A tryptophan lies amid the site at issue here, flanked by acidic side chains and a short loop containing a glycine. It belongs to a tetratricopeptide repeat protein from Rhodobacterales, and the sequence shown may be just one domain of that protein.

Target: MHDRLIAALDALEQGDWTAAHDIAQDDPSPEGAWMHAHLHRIEGDEGNAAYWYSRAGREKFPGTVEEEAAALRETASRAPSGPGG

The binder is a nanobody, starting from this sequence: QVQLQESGGGLVQPGGSLRLSCAASGRDYSIILASWFRQAPGKEREFVATASRNGDYTFYADSVQGRFTVSRDNAKNTVYLQMNSLKPEDTAVYYCAIDVRDPGGRYETYWGQGTQVTVSS

A model of the two together, with the target as the first chain:
Amino acid sequence: MHDRLIAALDALEQGDWTAAHDIAQDDPSPEGAWMHAHLHRIEGDEGNAAYWYSRAGREKFPGTVEEEAAALRETASRAPSGPGG
Amino acid sequence: QVQLQESGGGLVQPGGSLRLSCAASGRDYSIILASWFRQAPGKEREFVATASRNGDYTFYADSVQGRFTVSRDNAKNTVYLQMNSLKPEDTAVYYCAIDVRDPGGRYETYWGQGTQVTVSS
Repeated sequence: MHDRLIAALDALEQGDWTAAHDIAQDDPSPEGAWMHAHLHRIEGDEGNAAYWYSRAGREKFPGTVEEEAAALRETASRAPSGPGG
Repeated sequence: QVQLQESGGGLVQPGGSLRLSCAASGRDYSIILASWFRQAPGKEREFVATASRNGDYTFYADSVQGRFTVSRDNAKNTVYLQMNSLKPEDTAVYYCAIDVRDPGGRYETYWGQGTQVTVSS
């Protein structure tokens, strides 16, 4: 269970980007980095988004911002594949 | 600093419509999300709707989905909430809030003072 990812997504869905960002930046996992990239994509900071996608071991998400949010929510609902970070 | 001014509230009959506006003024900050909240007497403030700068991320509370639409006019630094099919349960003070990034890279949230919406027969 990705508790921090869930909390960040919940904060974002409550309109609190700043809280979501605070949560994501404190999460060292690849999923935390992906959430962090997503948040910078939403704000339009392409440089920071690219940095955090790289930290997540990912390319920029190929779909829309809303499709990415759904993918993050799906990931948050799955059991981690190994020890969480 | 950023100042927010809500307008467009008032008294309306059930089934009616209102359009709220939230005008942001002050130095140019990068607006990240613009959101609407509401608070009914004796209740906690609750989230209503949010939109990103480009409108490519939006999210609505279940209670307003399909009835309310949030939109932005970035040239005017204004956020709108179109409220259709209003119900007595929508009666509340509506607050605008924005998350911004300043030129120094700091993130802040600013709130308006609120506008009253009353849905009553």

Both chains are numbered sequentially, with no antibody numbering scheme. All structures and outcomes are computational predictions, and no effect on binding has been measured experimentally. Each candidate carries a few edits to the binder and is compared with the baseline, the best design up to that point.

What happens with L33Y/F59S/R101V, one edit in each CDR loop? The candidate ranks worse, and the nanobody docks differently. Its Leu33 rested on target Gly15 and Trp17, whereas the tyrosine lies against Pro28 and Trp52 and hydrogen-bonds to the backbone of Gln25 and Asp27. Binder Ser59 and Val101 find no lasting partners, giving up the packing on target Glu13 and the salt bridge to Glu43. The new contacts apparently fail to repay these losses.

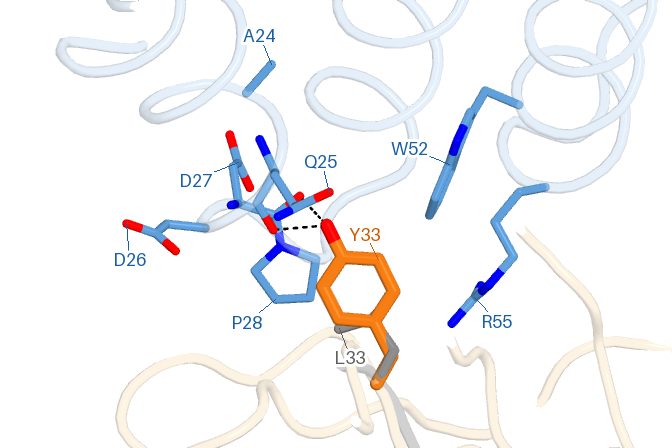
L33Y near target Gln25, Asp27, Pro28 and Trp52, with the old binder laid onto the new pose, the old side chain gray, the new one orange and target residues blue. Throughout, dashed lines are the polar contacts of just the one model drawn; the description keeps to bonds found in a majority of the models.

How does the starting design take I32V/L33I/Y107E? It comes out far behind in the prediction, with no reliable placement on the target. All three original side chains touched target Trp17, and binder Tyr107 also met His21 and hydrogen-bonded to Glu43. The aliphatic swaps look mild, but glutamate replaces an aromatic ring with a negative charge near an acid, a plausible source of trouble.

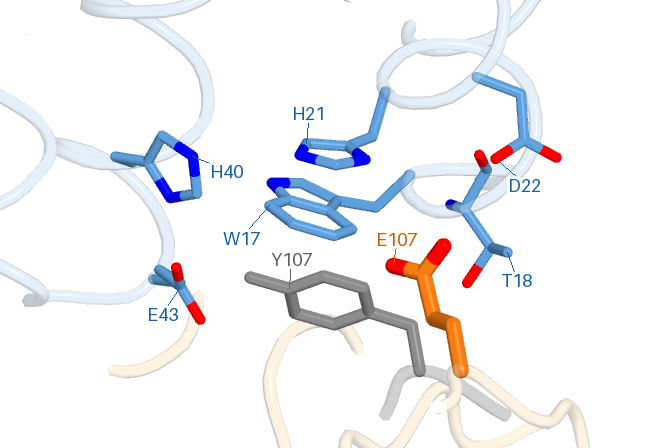
Y107E laid onto the earlier pose, near target Trp17, His21 and Glu43.

What about Y57F/D99E/Y107M? This candidate also ranks far worse and yields no trustworthy complex. Binder Tyr57 had covered target Leu12, Ile42 and Val65, while binder Asp99 bonded to the backbone of target Trp17 and Thr18. Glutamate may be too long for those bonds, and methionine lacks the ring and hydroxyl of binder Tyr107, but the effects cannot be separated.

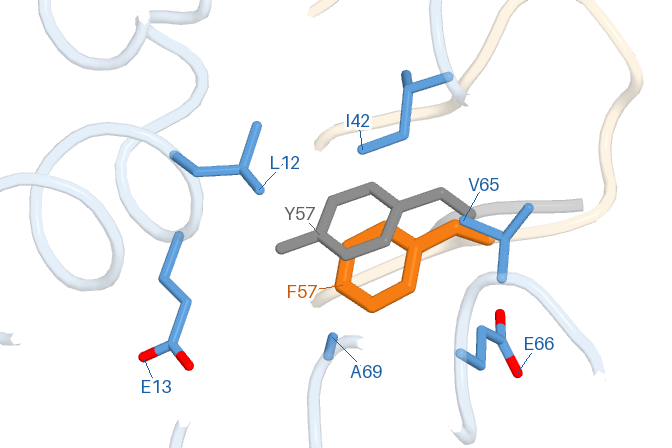
Y57F laid onto the earlier pose, beside target Leu12, Ile42 and Val65.

Where does D56N/D99N/T109R lead? It is predicted to stabilize the complex greatly and becomes the baseline. Binder Asp99 sat close to the like charge of target Asp16, whereas neutral Asn99 hydrogen-bonds to that residue and to Thr18. Binder Arg109 forms a salt bridge with the same aspartate, which threonine only grazed. Binder Asn56 stays on target Val65 and adds a bond to the backbone of Arg41. Although binder Tyr107 loses its bond to target Glu43, shedding two acids and adding a base seems to suit this acidic surface.

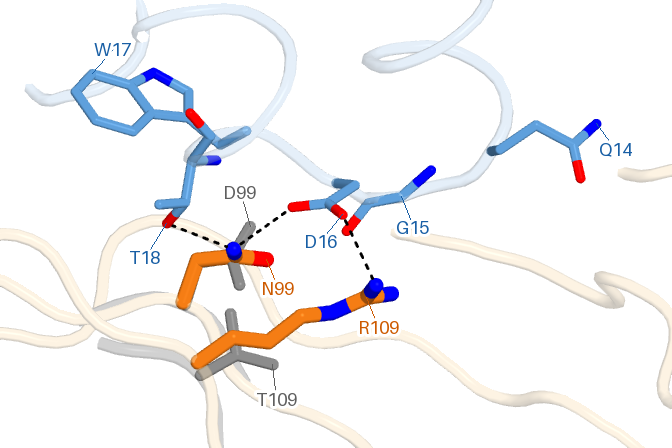
D99N and T109R beside target Gly15, Asp16, Trp17 and Thr18.

How does the new baseline respond to I32A/L33A/R109K? The candidate falls far behind in the prediction, and the model cannot settle on a pose. Binder Ile32 and Leu33 both leaned on target Trp17, and alanine offers little surface to cover an indole ring. Lysine retains the charge that paired with target Asp16, so the two truncations are the likelier cause.

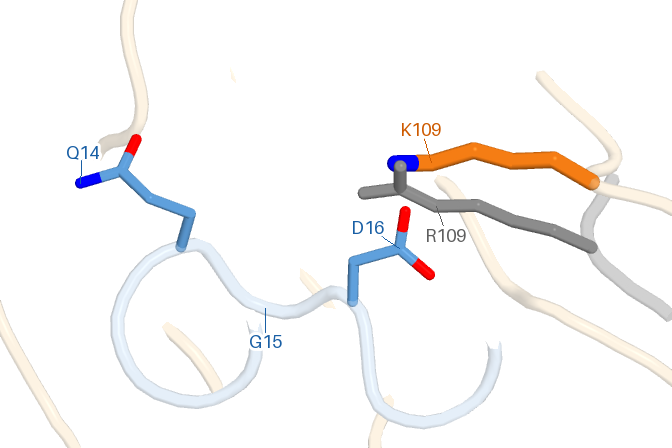
R109K laid onto the earlier pose, near target Gln14, Gly15 and Asp16.

What does D28G/Y57F/T58I do? It ranks better, and all three edits are carried forward. Binder Phe57 covers target Leu12, Ile42 and Val65 just as tyrosine did, so this greasy patch seems not to need the hydroxyl. Binder position 28 has no stable contact before or after, and Ile58 gives up threonine's faint touch on target Glu66. The contacts leave the gain unexplained.

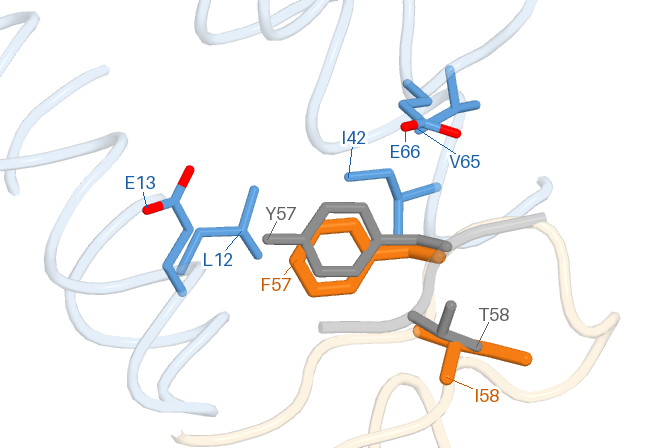
Y57F and T58I near target Leu12, Ile42, Val65 and Glu66.

And F59R/R109K? This pair comes out ahead in the prediction and joins the baseline. Binder Phe59 merely lay against target Glu13, while arginine both packs there and forms a salt bridge. Binder Lys109 preserves the bridge to target Asp16, which supports blaming the alanines earlier. Meanwhile, binder Asn99 trades its bond to target Asp16 for bonds to the backbone of Gly15, Trp17 and Thr18, and framework Phe47 slips off target Glu13. The added charge pair is a reasonable explanation, though it is not tested alone.

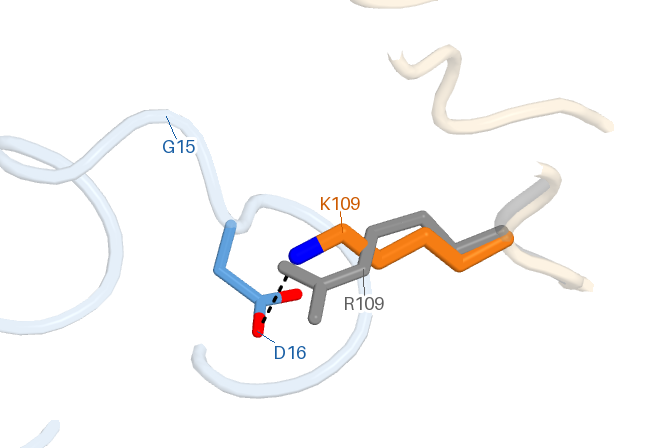
R109K beside target Gly15 and Asp16.

What follows from N54D/R59T/Y107P? The result ranks far worse. Binder Thr59 bonds to the backbone of target Glu13 but cannot pair with its charge. Proline touches target Trp17 and Thr18, abandoning His21 and His40, which binder Tyr107 reached. Binder Asp54 loses asparagine's slight contact with target Ile42. The links from binder Asn56 to target Arg41 and from binder Arg101 to target Asp45 also disappear, so the damage looks widespread.

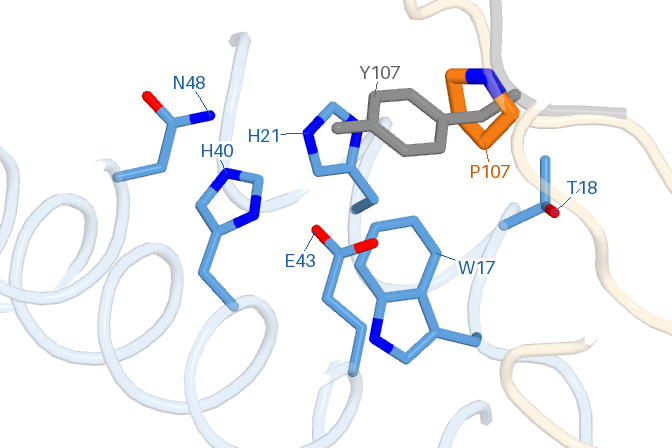
Y107P near target Trp17, Thr18, His21 and His40.

How does T50H/F57I/E108R fare? It comes out far behind in the prediction, without a dependable pose. Binder Thr50 fitted against target Gly15, where a histidine ring may lack room. Isoleucine may cover target Leu12, Glu13 and Ile42 less well than binder Phe57 did. Binder Glu108 hardly reached target Thr18, so its contacts say little about the charge reversal.

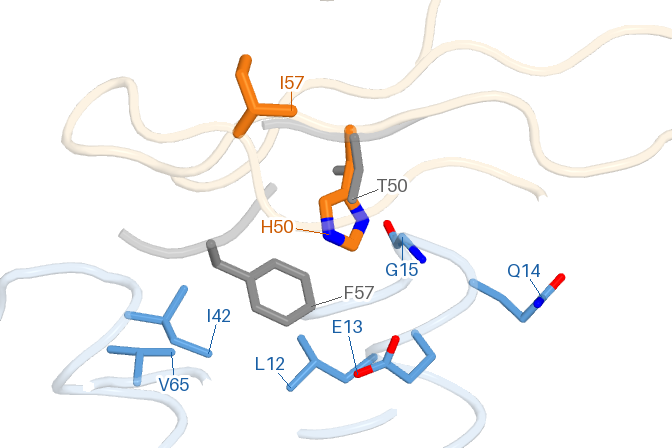
F57I and T50H laid onto the earlier pose, near target Leu12, Gly15 and Ile42.

What do two asparagines, I32N/T50N, bring? They are predicted to destabilize the complex greatly, and the pose shifts. Binder Asn32 keeps isoleucine's contact with target Glu43 but leaves Trp17. Binder Asn50 no longer holds target Gly15, and binder Leu33 and Ser35 let go of it too. Polar amides seem poor substitutes for side chains that worked by close packing, even though a few new contacts form elsewhere.

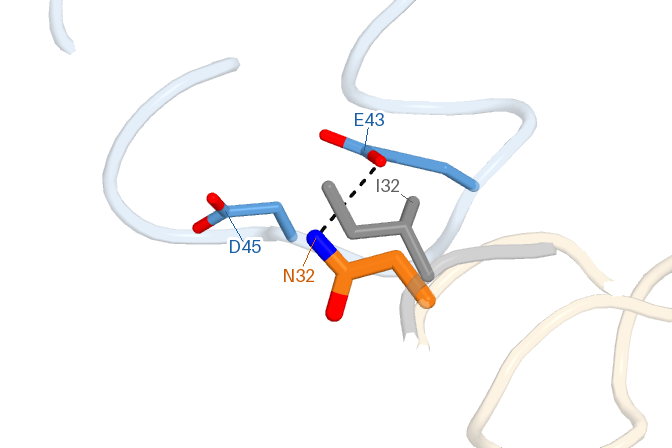
I32N near target Glu43 and Asp45, with the old binder laid onto the new pose.

Where does N56T/R59Y/N99V land? It ranks far worse than the baseline. Binder Val99 still touches target Trp17 and Thr18, but its side chain cannot make asparagine's hydrogen bonds. Binder Thr56 loses the bond to target Arg41, and binder Tyr59 only brushes target Glu13, with no salt bridge. Each edit removes a polar attachment, and binder Leu33, Ser35 and Thr50 all release target Gly15.

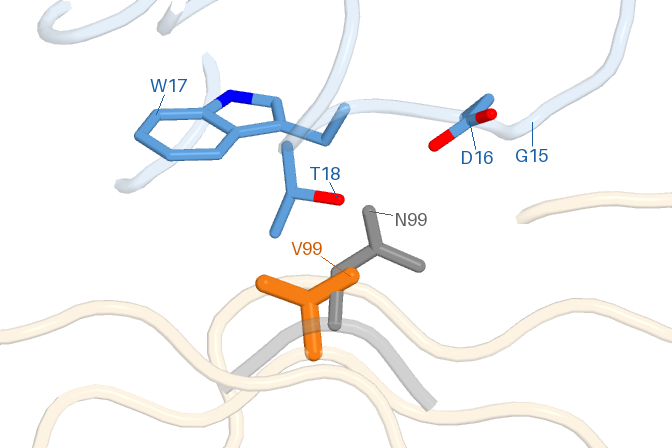
N99V beside target Gly15, Asp16, Trp17 and Thr18.

What is the effect of I32F/N56R/R59L? The prediction puts it far behind. Binder Phe32 meets target Trp17 and Glu43 as isoleucine did, so its extra bulk finds no new partner. Binder Arg56 drops the backbone bond to target Arg41, suggesting that positive charge is not useful everywhere. Binder Leu59 packs against target Glu13 without pairing with it, and the same three binder residues again lose target Gly15.

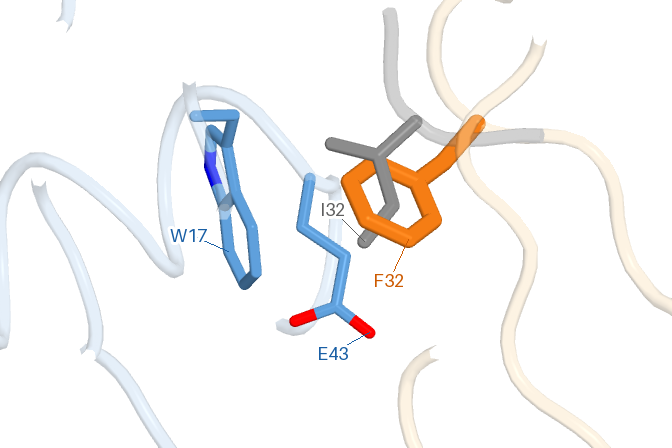
I32F beside target Trp17 and Glu43.

How about L33Q/T50S/S52W? This candidate ranks far worse, despite forming new contacts. Binder Gln33 keeps leucine's packing and adds bonds to the backbone of target Leu12, Asp16 and Trp17. Binder Trp52 spreads over target Leu12, Trp17 and Ile42, where serine only skimmed Ile42. However, binder Ser50 scarcely reaches target Gly15, binder Phe57 leaves target Leu12, and binder Asn56 loses target Arg41 and Val65. The large indole may displace neighbors that were already well seated.

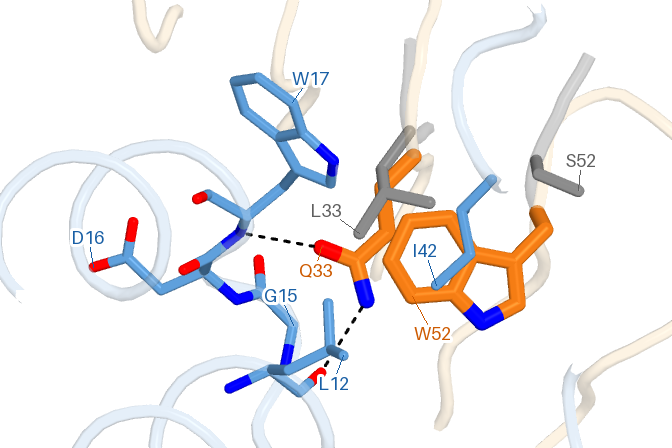
L33Q and S52W among target Leu12, Gly15, Asp16, Trp17 and Ile42.

What comes of N56G/Y107M? The pair is predicted to destabilize the complex by a large margin. At binder position 56, glycine loses the bond to target Arg41 and most of the contact with Val65. Binder Met107 still reaches target Trp17 and His21 but misses His40. A flexible chain probably fills this aromatic corner less well than tyrosine, although either edit could be responsible.

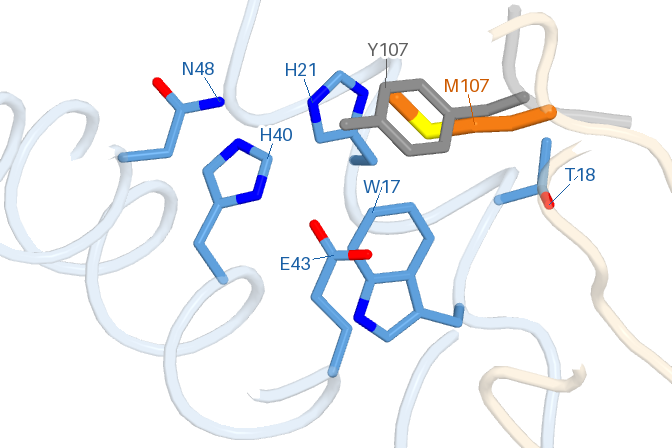
Y107M near target Trp17, His21 and His40.

How do the CDR3 edits N99M/Y107W/K109R play out? The candidate ranks far worse and binds elsewhere in the model. Binder Met99 and Trp107 lie on target Phe61 and Pro62, and binder Arg109 pairs with target Glu67 instead of Asp16. Arginine served at this position in an earlier baseline, so suspicion falls on the loss of asparagine's hydrogen bonds and on the larger ring.

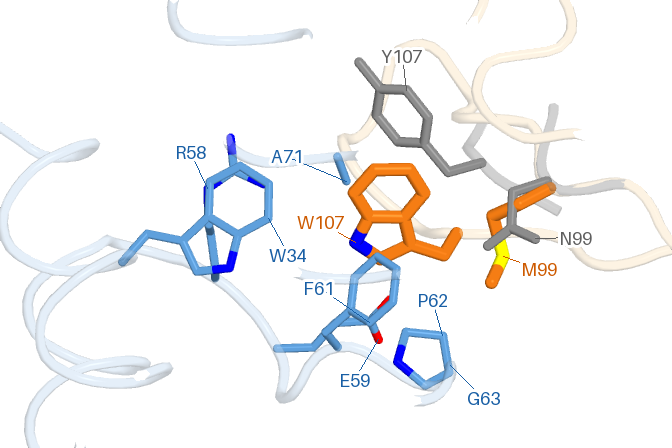
Y107W and N99M near target Phe61 and Pro62, with the old binder laid onto the new pose.

What does the prediction make of S35F/N99H? It comes out far behind, and no convincing pose emerges. Binder Ser35 and Asn99 both hydrogen-bonded to the backbone of target Gly15. Phenylalanine cannot supply that bond, and histidine presents its polar atoms differently from an amide. Two rings may also crowd this close approach to the target loop.

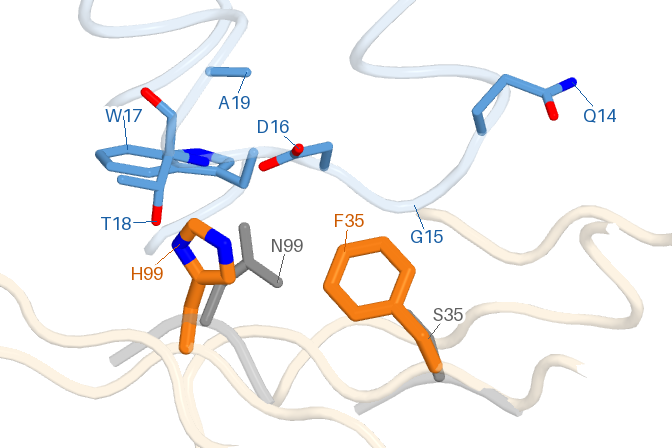
N99H and S35F laid onto the earlier pose, near target Gly15, Asp16, Trp17 and Thr18.

And how does I32W/S35L/E108S compare? It ranks far worse, with the placement again uncertain. Tryptophan may be too large where binder Ile32 met target Trp17 and Glu43, and leucine removes the hydroxyl that binder Ser35 offered target Gly15. Binder Glu108 had only a marginal touch on target Thr18, making its replacement a less obvious cause.

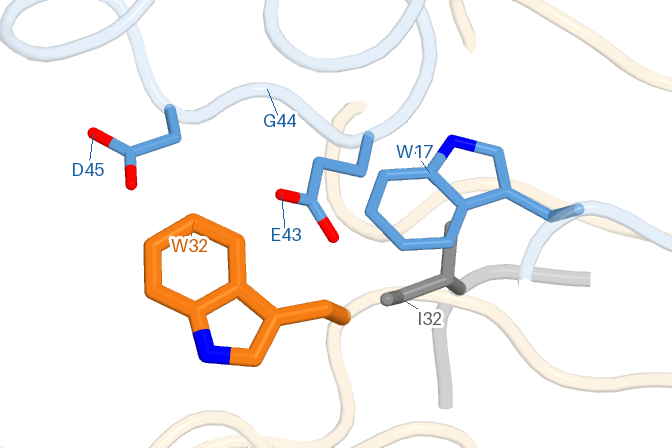
I32W near target Trp17, Glu43, Gly44 and Asp45.

The best design overall is therefore the baseline reached with F59R/R109K. It carries D28G/D56N/Y57F/T58I/F59R/D99N/T109K, ranks far better than the start, and has a confidently predicted interface.

Final design: QVQLQESGGGLVQPGGSLRLSCAASGRGYSIILASWFRQAPGKEREFVATASRNGNFIRYADSVQGRFTVSRDNAKNTVYLQMNSLKPEDTAVYYCAINVRDPGGRYEKYWGQGTQVTVSS

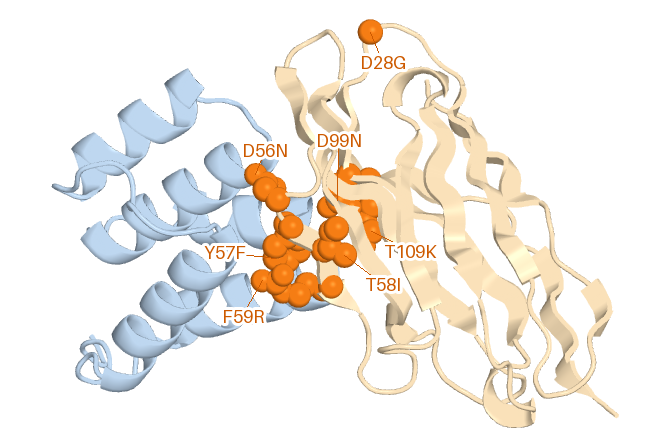
The whole final complex, with the target pale blue, the binder pale orange and the side chains that differ from the start shown as orange spheres.

For this target, the predictions favor a close fit around its Gly15 and Trp17. The binder provides it with medium-sized hydrophobic residues at 32 and 33, small hydroxyl-bearing residues at 35 and 50, and framework Phe47. They also favor aromatic rings on either side, with binder Phe57 on target Leu12 and Ile42, and binder Tyr107 on target Trp17, His21 and His40.

The preferred polar contacts are neutral amides at binder positions 56 and 99, which bond to the target backbone, and positive charges at 59, 101 and 109, which face target Glu13, Asp45 and Asp16. The predictions argue against acids beside the target's acids, bulky groups near its Gly15, stripping the cover from its Trp17, and trading hydrogen bonds or salt bridges for packing alone. Because the edits always came in groups, each single-position preference remains an inference.